Interviewer: An arginine on one of the target's strands meets a serine, an aspartate and a phenylalanine of the binder, a nanobody. It belongs to a MaoC-like domain-containing protein from Bacillota.

The target sequence is: MRHFTTWTDMQVGDSVTFYRTFTEGDVSTFTGVTGDFNPIHVDPGAAALCGFKDRVVPGLLTGSMLTHAGGTLLPEPYPAGRMSFRFPAPVYIGDTICARIEVTEKDPVKNKLTLRMICTNQQGRVVVEGEVSGKIIPISHRR

The starting nanobody is: DVQLQASGGGSVQAGGSLRLSCVASQNPDYISLDGWYRQVPGSQRERVALISLGKPKYAGSVEGRFTISRDNAKNSIYLQMNNLKPEDSAVYYCRAFGVQDYWGQGTQVTVSS

Predicted starting complex, target first:
Amino acid sequence: MRHFTTWTDMQVGDSVTFYRTFTEGDVSTFTGVTGDFNPIHVDPGAAALCGFKDRVVPGLLTGSMLTHAGGTLLPEPYPAGRMSFRFPAPVYIGDTICARIEVTEKDPVKNKLTLRMICTNQQGRVVVEGEVSGKIIPISHRR
Amino acid sequence: DVQLQASGGGSVQAGGSLRLSCVASQNPDYISLDGWYRQVPGSQRERVALISLGKPKYAGSVEGRFTISRDNAKNSIYLQMNNLKPEDSAVYYCRAFGVQDYWGQGTQVTVSS
């Protein structure tokens, strides 16, 4: 599935999958917007001194695949209350990342939705684990 | 290839306890060994317990009675089941979450009145 179903029909275990290739331009935009100029993201020589093969994509940039799921792949508004991440392995510029996101909790009384993400690189290595929780706002239509 | 070996099922009387174990053969760099599910004949497989980012989560029917835990060094996940009820009788499957779902072969739990 590329999009989640409506809140009413949604079930624990429902999942979506999508891909993104992270480019040098993406990293430049992220560093410009956030002010995160850690040398490992922008300078190949600094990355090499830290033992990396190339410049490392910022963890939160890869993790933003979860905010894409919460903001764009849900048919109803989803203000997130909490996000948590682990970054078990580096992501390099040019990597294509697969995000798989699963509904892990649905509380229809409180309208609480929890989503869990695992991201893998093109070799199948886990590069991000994430979770978001918040209240979904059930709406019968969107603008 | 991901292979999950589940064990520890058996027959107990109501109020008894069992401990399920599951060992994964695959390097944890490629999967998250994270959950226990159960299935009775004629029903869909249902989630019993899950570990997400180190936090356990439980189905309401087992909360307070079952405890999920994980030992990363042994590449294993466990389910301690206390105060078992006849409604808990099912085949229990461990799961790994990755690019797809990976399942163990299951272990039978039978709880008699």
């Amino acid at each position: 599935m590329r999009h989640f179903t409506t809140w009413t029909d949604m079930q624990v275990g429902d999942s979506v999958t999508f891909y993104r290739t992270f480019t040098e331009g993406d990293v430049s935009t992220f560093t410009g917007v956030t002010g995160d100029f850690n040398p490992i993201h922008v300078d190949p020589g600094a990355a090499a001194l830290c033992g990396f093969k190339d410049r490392v994509v910022p963890g939160l940039l890869t993790g933003s695949m979860l905010t894409h799921a919460g903001g764009t792949l849900l048919p109803e508004p989803y203000p997130a209350g909490r996000m948590s991440f682990r970054f078990p392995a580096p992501v390099y510029i040019g990597d294509t990342i697969c995000a798989r996101i699963e509904v892990t909790e649905k509380d229809p009384v409180k309208n609480k939705l929890t989503l869990r993400m695992i991201c893998t690189n093109q070799q199948g290595r886990v590069v991000v684990e994430g979770e978001v929780s918040g209240k979904i706002i059930p709406i019968s239509h969107r603008r | 290839d991901v292979q999950l070996q589940a064990s520890g099922g058996g027959s107990v009387q109501a109020g008894g306890s069992l401990r399920l174990s599951c060992v994964a053969s695959q390097n944890p760099d490629y999967i998250s060994l994270d959950g226990w599910y159960r299935q009775v004949p004629g029903s869909q497989r249902e989630r019993v317990a899950l570990i997400s980012l180190g936090k356990p989560k439980y189905a309401g029917s087992v909360e307070g009675r079952f405890t999920i835990s994980r030992d990363n060094a042994k590449n294993s996940i466990y389910l301690q089941m206390n105060n078992l009820k006849p409604e808990d009788s099912a085949v229990y499957y461990c799961r790994a979450f990755g690019v797809q779902d990976y399942w163990g072969q299951g272990t039978q739990v039978t709880v008699s009145s």

Which arginine is it, and what surrounds it?

Designer: Target R116, numbering each chain sequentially rather than by an antibody scheme. Nearby are the target's charged R100, E102 and E131, its hydrophobic I118, and a loop carrying R125. Every structure and outcome here is computed, not measured. Each candidate mutates the binder and is compared with the parent, the best design so far.

Interviewer: Up, down or flat: how does Y30E+I51Y affect predicted binding?

Designer: Down, so the parent stays. In CDR1, Y30 rests against target G124 and R125, whereas glutamate only grazes that loop. Y51 adds a backbone hydrogen bond to target R116, but binder S32 and D34 lose some contact with that arginine. Losing the ring may cost more than an opposite charge near R125 returns.

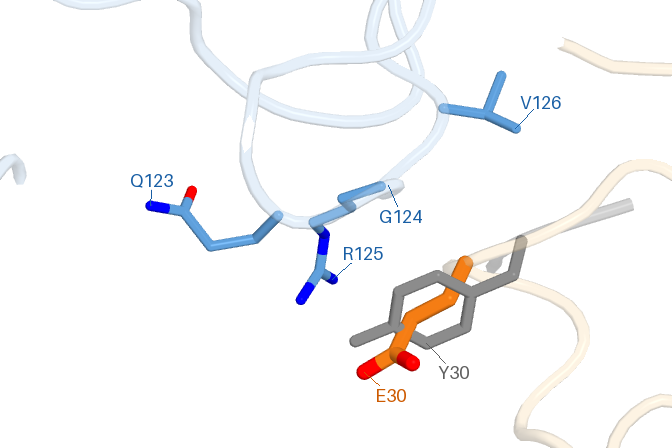
Y30E beside target Q123 to V126, with the old side chain gray, the new one orange and target residues blue. Throughout, dashed lines are the polar contacts of just the one model drawn; the text counts only contacts that most of the models share.

Interviewer: Does F97L+G98R reduce the modelled hold on the target?

Designer: Yes, the predicted hold is reduced. In CDR3, F97 lies across target R100, E102, R116 and I118, while leucine reaches only R100 and I118. R98 loses glycine's backbone hydrogen bond to target R100 and brings positive charge near it. Either mutation could be responsible.

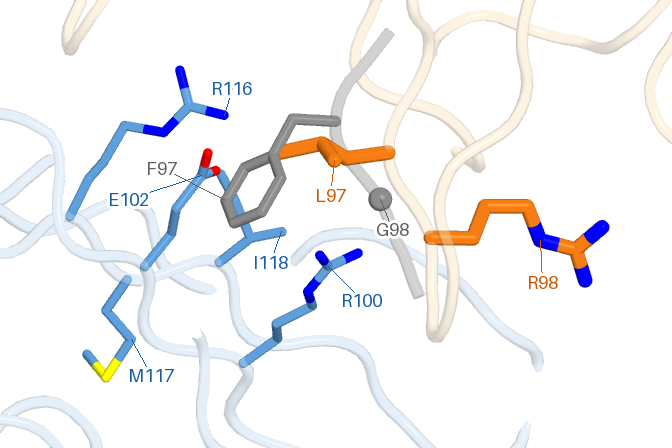
F97L+G98R with target R100, E102, R116 and I118.

Interviewer: Does Y30F+G98N leave predicted binding intact?

Designer: Yes, essentially untouched, and the parent stays. F30 covers target G124 and R125 as tyrosine does, and N98 keeps the backbone bond to target R100. I infer that the tyrosine hydroxyl is dispensable and that position 98 accepts a modest side chain.

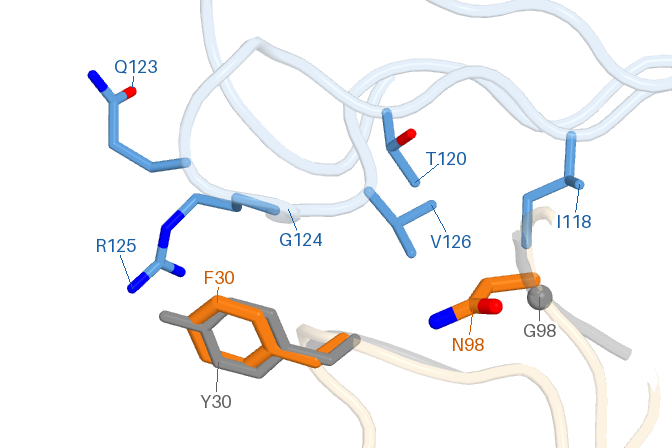
Y30F+G98N near target I118, T120 and Q123 to V126.

Interviewer: Is modelled binding preserved, improved or reduced following Y30N+S32W?

Designer: Reduced. W32 gives up serine's hydrogen bond to target R116, but lies against target P88, I118, V126 and E129 and hydrogen bonds to E129. Meanwhile N30 no longer covers target R125, and binder F97 loses its packing with R116. The tryptophan's new contacts apparently do not repay those losses.

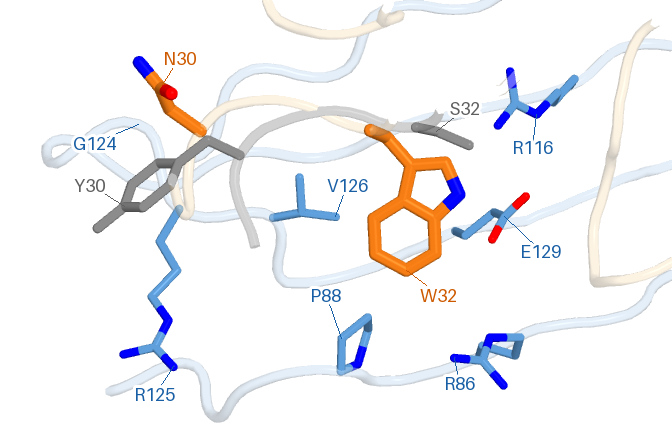
Y30N+S32W among target P88, R116, G124, R125, V126 and E129.

Interviewer: Is V99P+Q100E expected to enhance or reduce affinity?

Designer: It is expected to reduce it. Binder V99 leans on target T120, which proline only brushes. Binder E100 keeps the backbone bond to target R100 without gaining a salt bridge. Proline may constrain CDR3 awkwardly, since distant contacts also disappear, including binder K55's salt bridge to target E131.

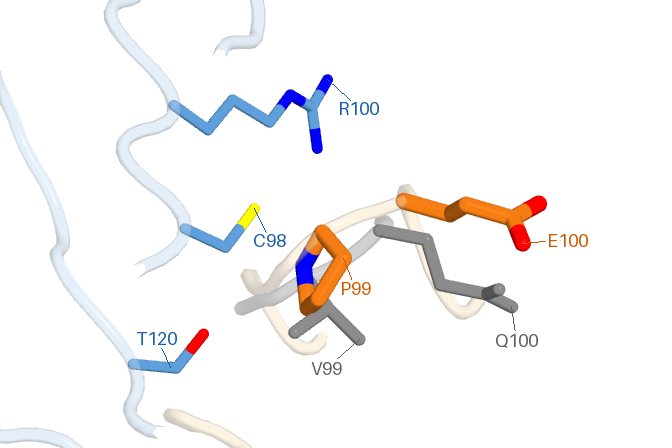
V99P+Q100E beside target C98, R100 and T120.

Interviewer: Up, down or flat for predicted binding with S52N+V99A?

Designer: Up, and this becomes the parent. In CDR2, S52 hydrogen bonds to target E131. The longer asparagine instead lies against target R116 and hydrogen bonds to it and to the G130 backbone, while binder S32 loses its bond to R116. A99 largely lets go of target T120, so that contact seems optional. The amide is a plausible source of the gain, but neither mutation is isolated.

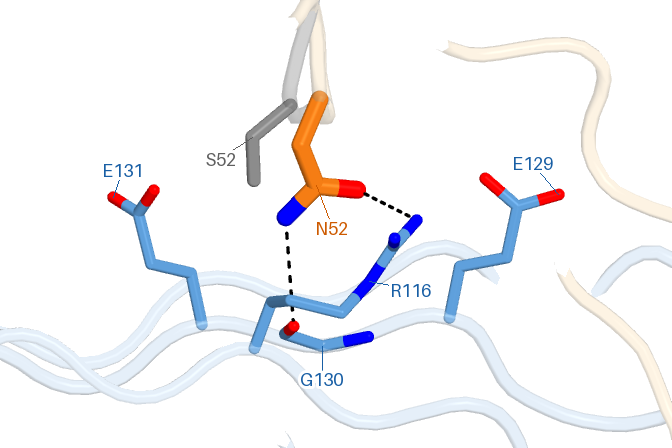
S52N with target R116, E129, G130 and E131.

Interviewer: Does D34E+G98Y loosen the predicted hold?

Designer: Yes, severely, and no reliable bound structure emerges. In the parent, D34 forms a salt bridge with target R116, and G98 bonds through its backbone to target R100. A longer acid might misalign the bridge, or tyrosine might crowd the space by CDR3.

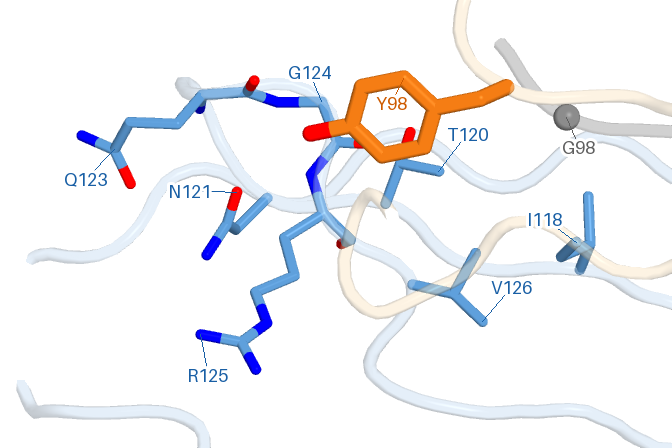
G98Y laid onto the parent's pose, near target I118, T120, G124 and V126.

Interviewer: Does N52S+L53N leave modelled binding intact?

Designer: No, it is predicted to impair it. Serine regains the bond to target E131 but gives up asparagine's hydrogen bonds. L53 spreads over target S84, R86, E129 and G130, whereas N53 hydrogen bonds to S84 and touches E131. Leucine's broad nonpolar surface may suit these strands better than an amide does.

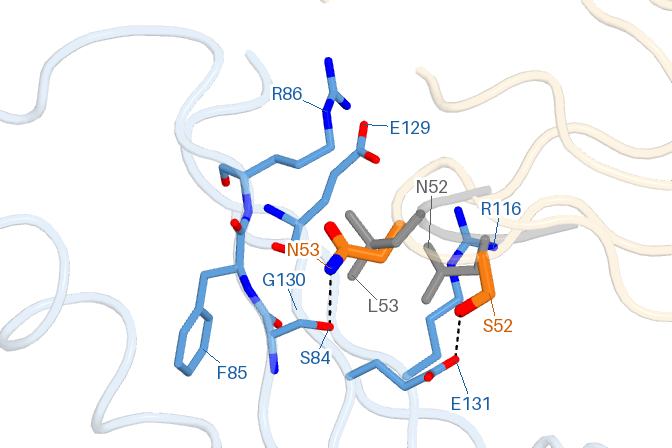
N52S+L53N facing target S84, R86, R116 and E129 to E131.

Interviewer: Is predicted binding preserved, improved or reduced after F97Y+G98W?

Designer: Greatly reduced, and the model cannot place the binder with confidence. Tyrosine adds a hydroxyl where F97 sits among target R100, E102, R116 and I118. Tryptophan again puts a large ring at binder position 98, which makes crowding there my main suspicion.

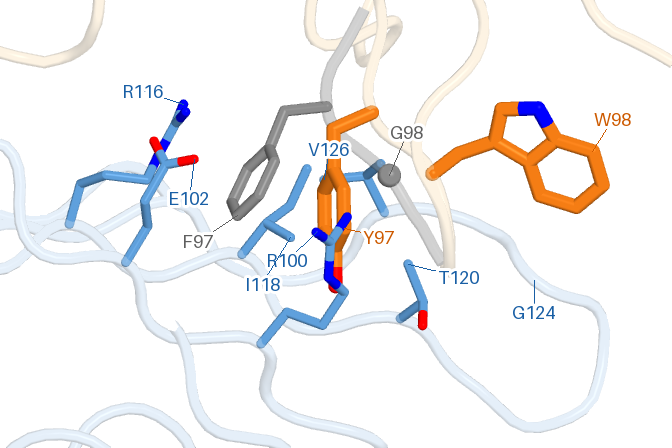
F97Y+G98W laid onto the parent's pose, with target R100, E102, R116 and I118.

Interviewer: Should we expect K57R+F97D to enhance or reduce affinity?

Designer: The prediction is a reduction. R57 forms salt bridges to target E105 and E131, where this parent's lysine pairs with E131. D97 bridges target R100 and R116, but sits near the like-charged E102 and gives up most of the ring's packing. Binder N52 also loses its bond to R116. Salt bridges must pay for displacing water, so they may be a poor exchange for an aromatic face.

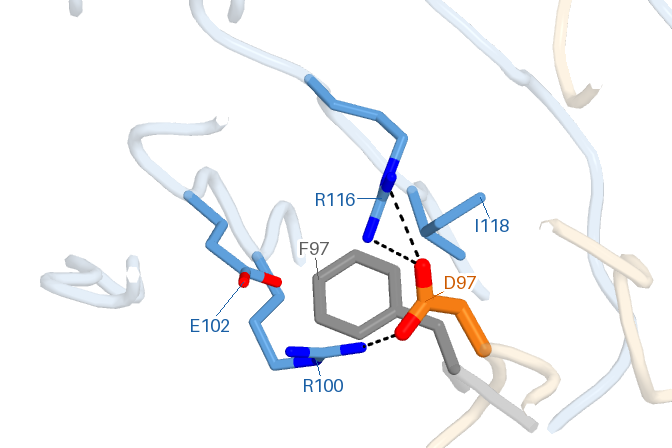
F97D among target R100, E102, R116 and I118.

Interviewer: Up, down or flat: what does I31F+D101T do to modelled binding?

Designer: Up, so both mutations carry forward into a new parent. In CDR1, F31 only skims target V126, as isoleucine does. In CDR3, T101 replaces a salt bridge to target R100 with a hydrogen bond. Removing an acid near target E102 might help, but the contacts do not clearly explain the gain.

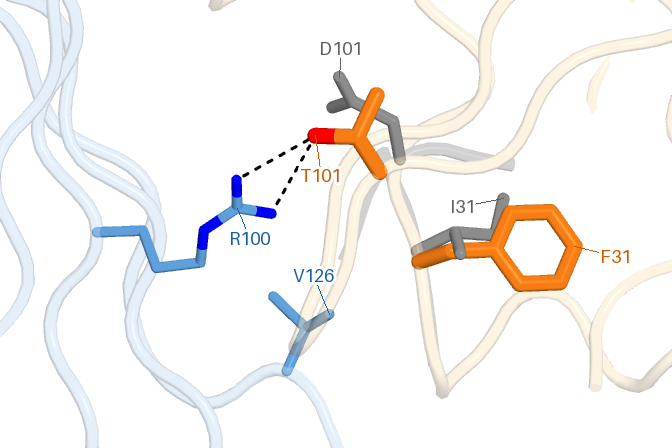
I31F+D101T with target V126 and R100.

Interviewer: Does I51W+T101Q weaken the predicted hold?

Designer: Yes, it is weaker in the model. I51 only grazes target R116, and tryptophan finds no lasting contact. Q101 loses threonine's bond to target R100, and the backbone bonds from binder G98 and Q100 to that arginine go too. A short side chain at 101 may help seat this stretch of CDR3.

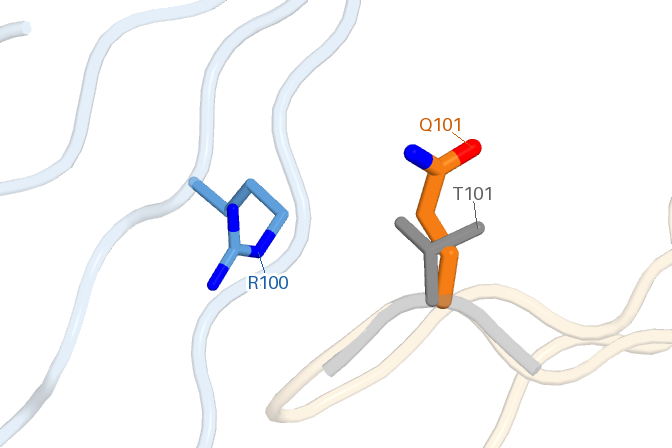
T101Q beside target R100.

Interviewer: Does D29M+G98W leave predicted binding intact?

Designer: No, it impairs it badly, leaving no trustworthy pose. D29 lies against target R125, forms a salt bridge with it, and bonds backbone to backbone with target V126. Methionine cannot supply the charge. But every candidate with an aromatic at 98 loses its pose, so this says little about D29 alone.

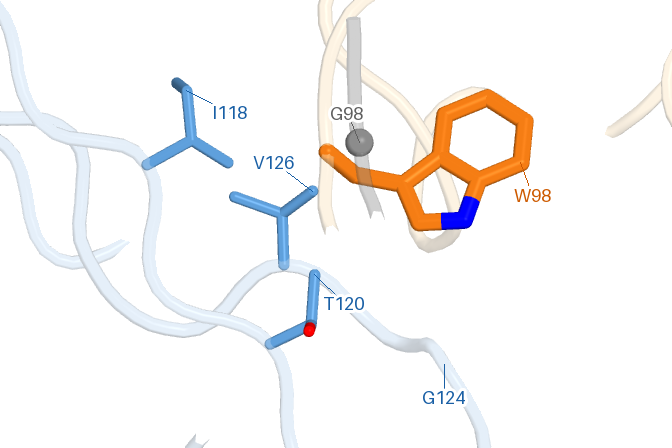
G98W near target I118, T120, G124 and V126.

Interviewer: With N52S+F97W, is modelled binding preserved, improved or reduced?

Designer: Preserved, and the parent stays. W97 covers the same target residues as phenylalanine and reaches M117 as well. S52 trades its contacts with target R116 for a bond to E131. Either both mutations are near neutral or they offset each other. Serine being tolerated here also points toward L53N as the liability in N52S+L53N.

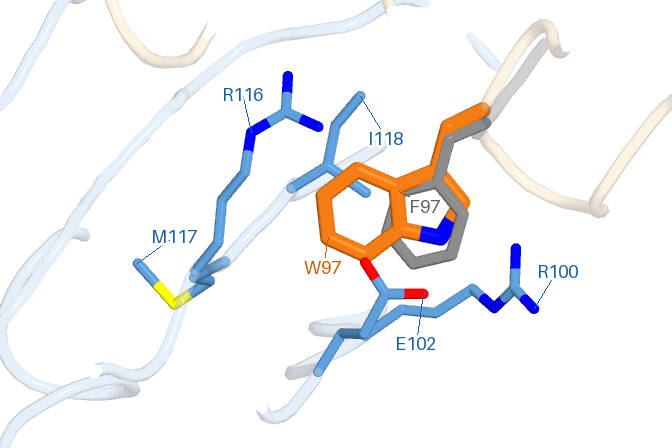
F97W against target R100, E102, R116, M117 and I118.

Interviewer: Is F31D+T101Y expected to be affinity-enhancing or affinity-reducing?

Designer: Expected to be strongly reducing, with no dependable complex. F31 has little contact with the target, so aspartate there might disturb CDR1 itself. Tyrosine may be too large where T101 bonds to target R100. Without a pose, both remain guesses.

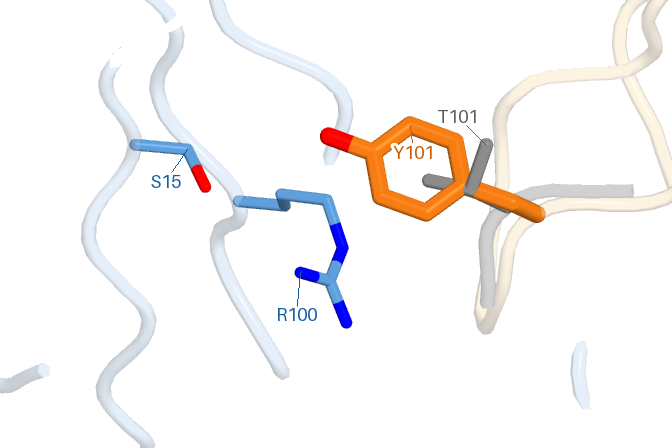
T101Y near target S15 and R100.

Interviewer: Up, down or flat for predicted binding with L53N+K57Y?

Designer: Down. Of leucine's contacts with target S84, R86, E129 and G130, asparagine retains only R86. Y57 rests on target E105 and hydrogen bonds to E131, but loses this parent's salt bridge to E105. Both candidates carrying L53N fall behind, which suggests the leucine matters, though it never changes alone.

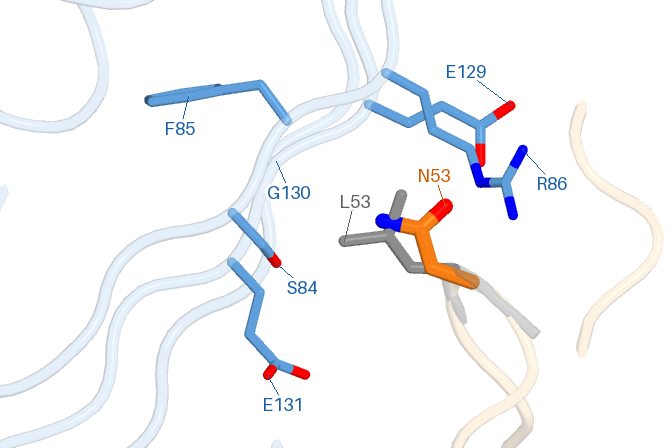
L53N over target S84 to R86 and E129 to E131.

Interviewer: Which design comes out best overall?

Designer: The one carrying I31F+S52N+V99A+D101T. It is predicted to bind far better than the start, with a confidently modelled interface.

Its sequence is: DVQLQASGGGSVQAGGSLRLSCVASQNPDYFSLDGWYRQVPGSQRERVALINLGKPKYAGSVEGRFTISRDNAKNSIYLQMNNLKPEDSAVYYCRAFGAQTYWGQGTQVTVSS

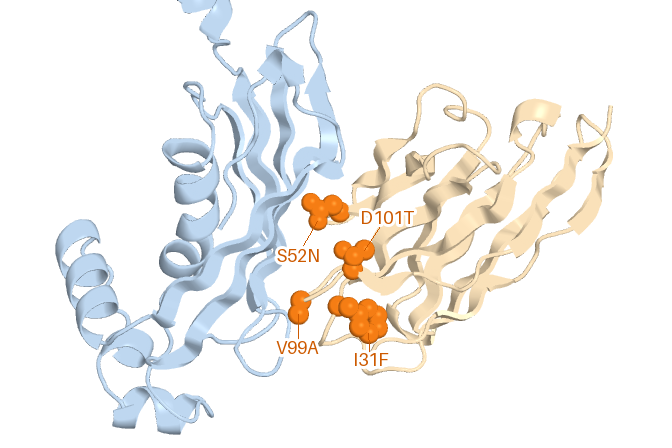
The whole final complex, with the target pale blue, the binder pale orange and the side chains that differ from the start as orange spheres.

Interviewer: What does this target want from a binder?

Designer: The predictions favor phenylalanine or tryptophan at binder 97, spread over target R100, E102, R116 and I118. Around it, binder D34 and N52 engage target R116, though serine at 52 is tolerated alongside W97. Target R100 takes backbone bonds from binder 98 and 100, plus a bond from the short, neutral T101. At the edges, the predictions favor a ring at binder 30 against the target's R125 loop and leucine at 53 across its strands. The best design also keeps the salt bridges of binder D29, K57 and R95, to target R125, E105 and E102 respectively.

Above all, the predictions argue against bulk at binder 98, where glycine or asparagine fits. They also disfavor proline at 99, long side chains at 101, and trading the packing at 30, 53 or 97 for polar contacts. Because the mutations come in pairs, each single-position preference remains an inference.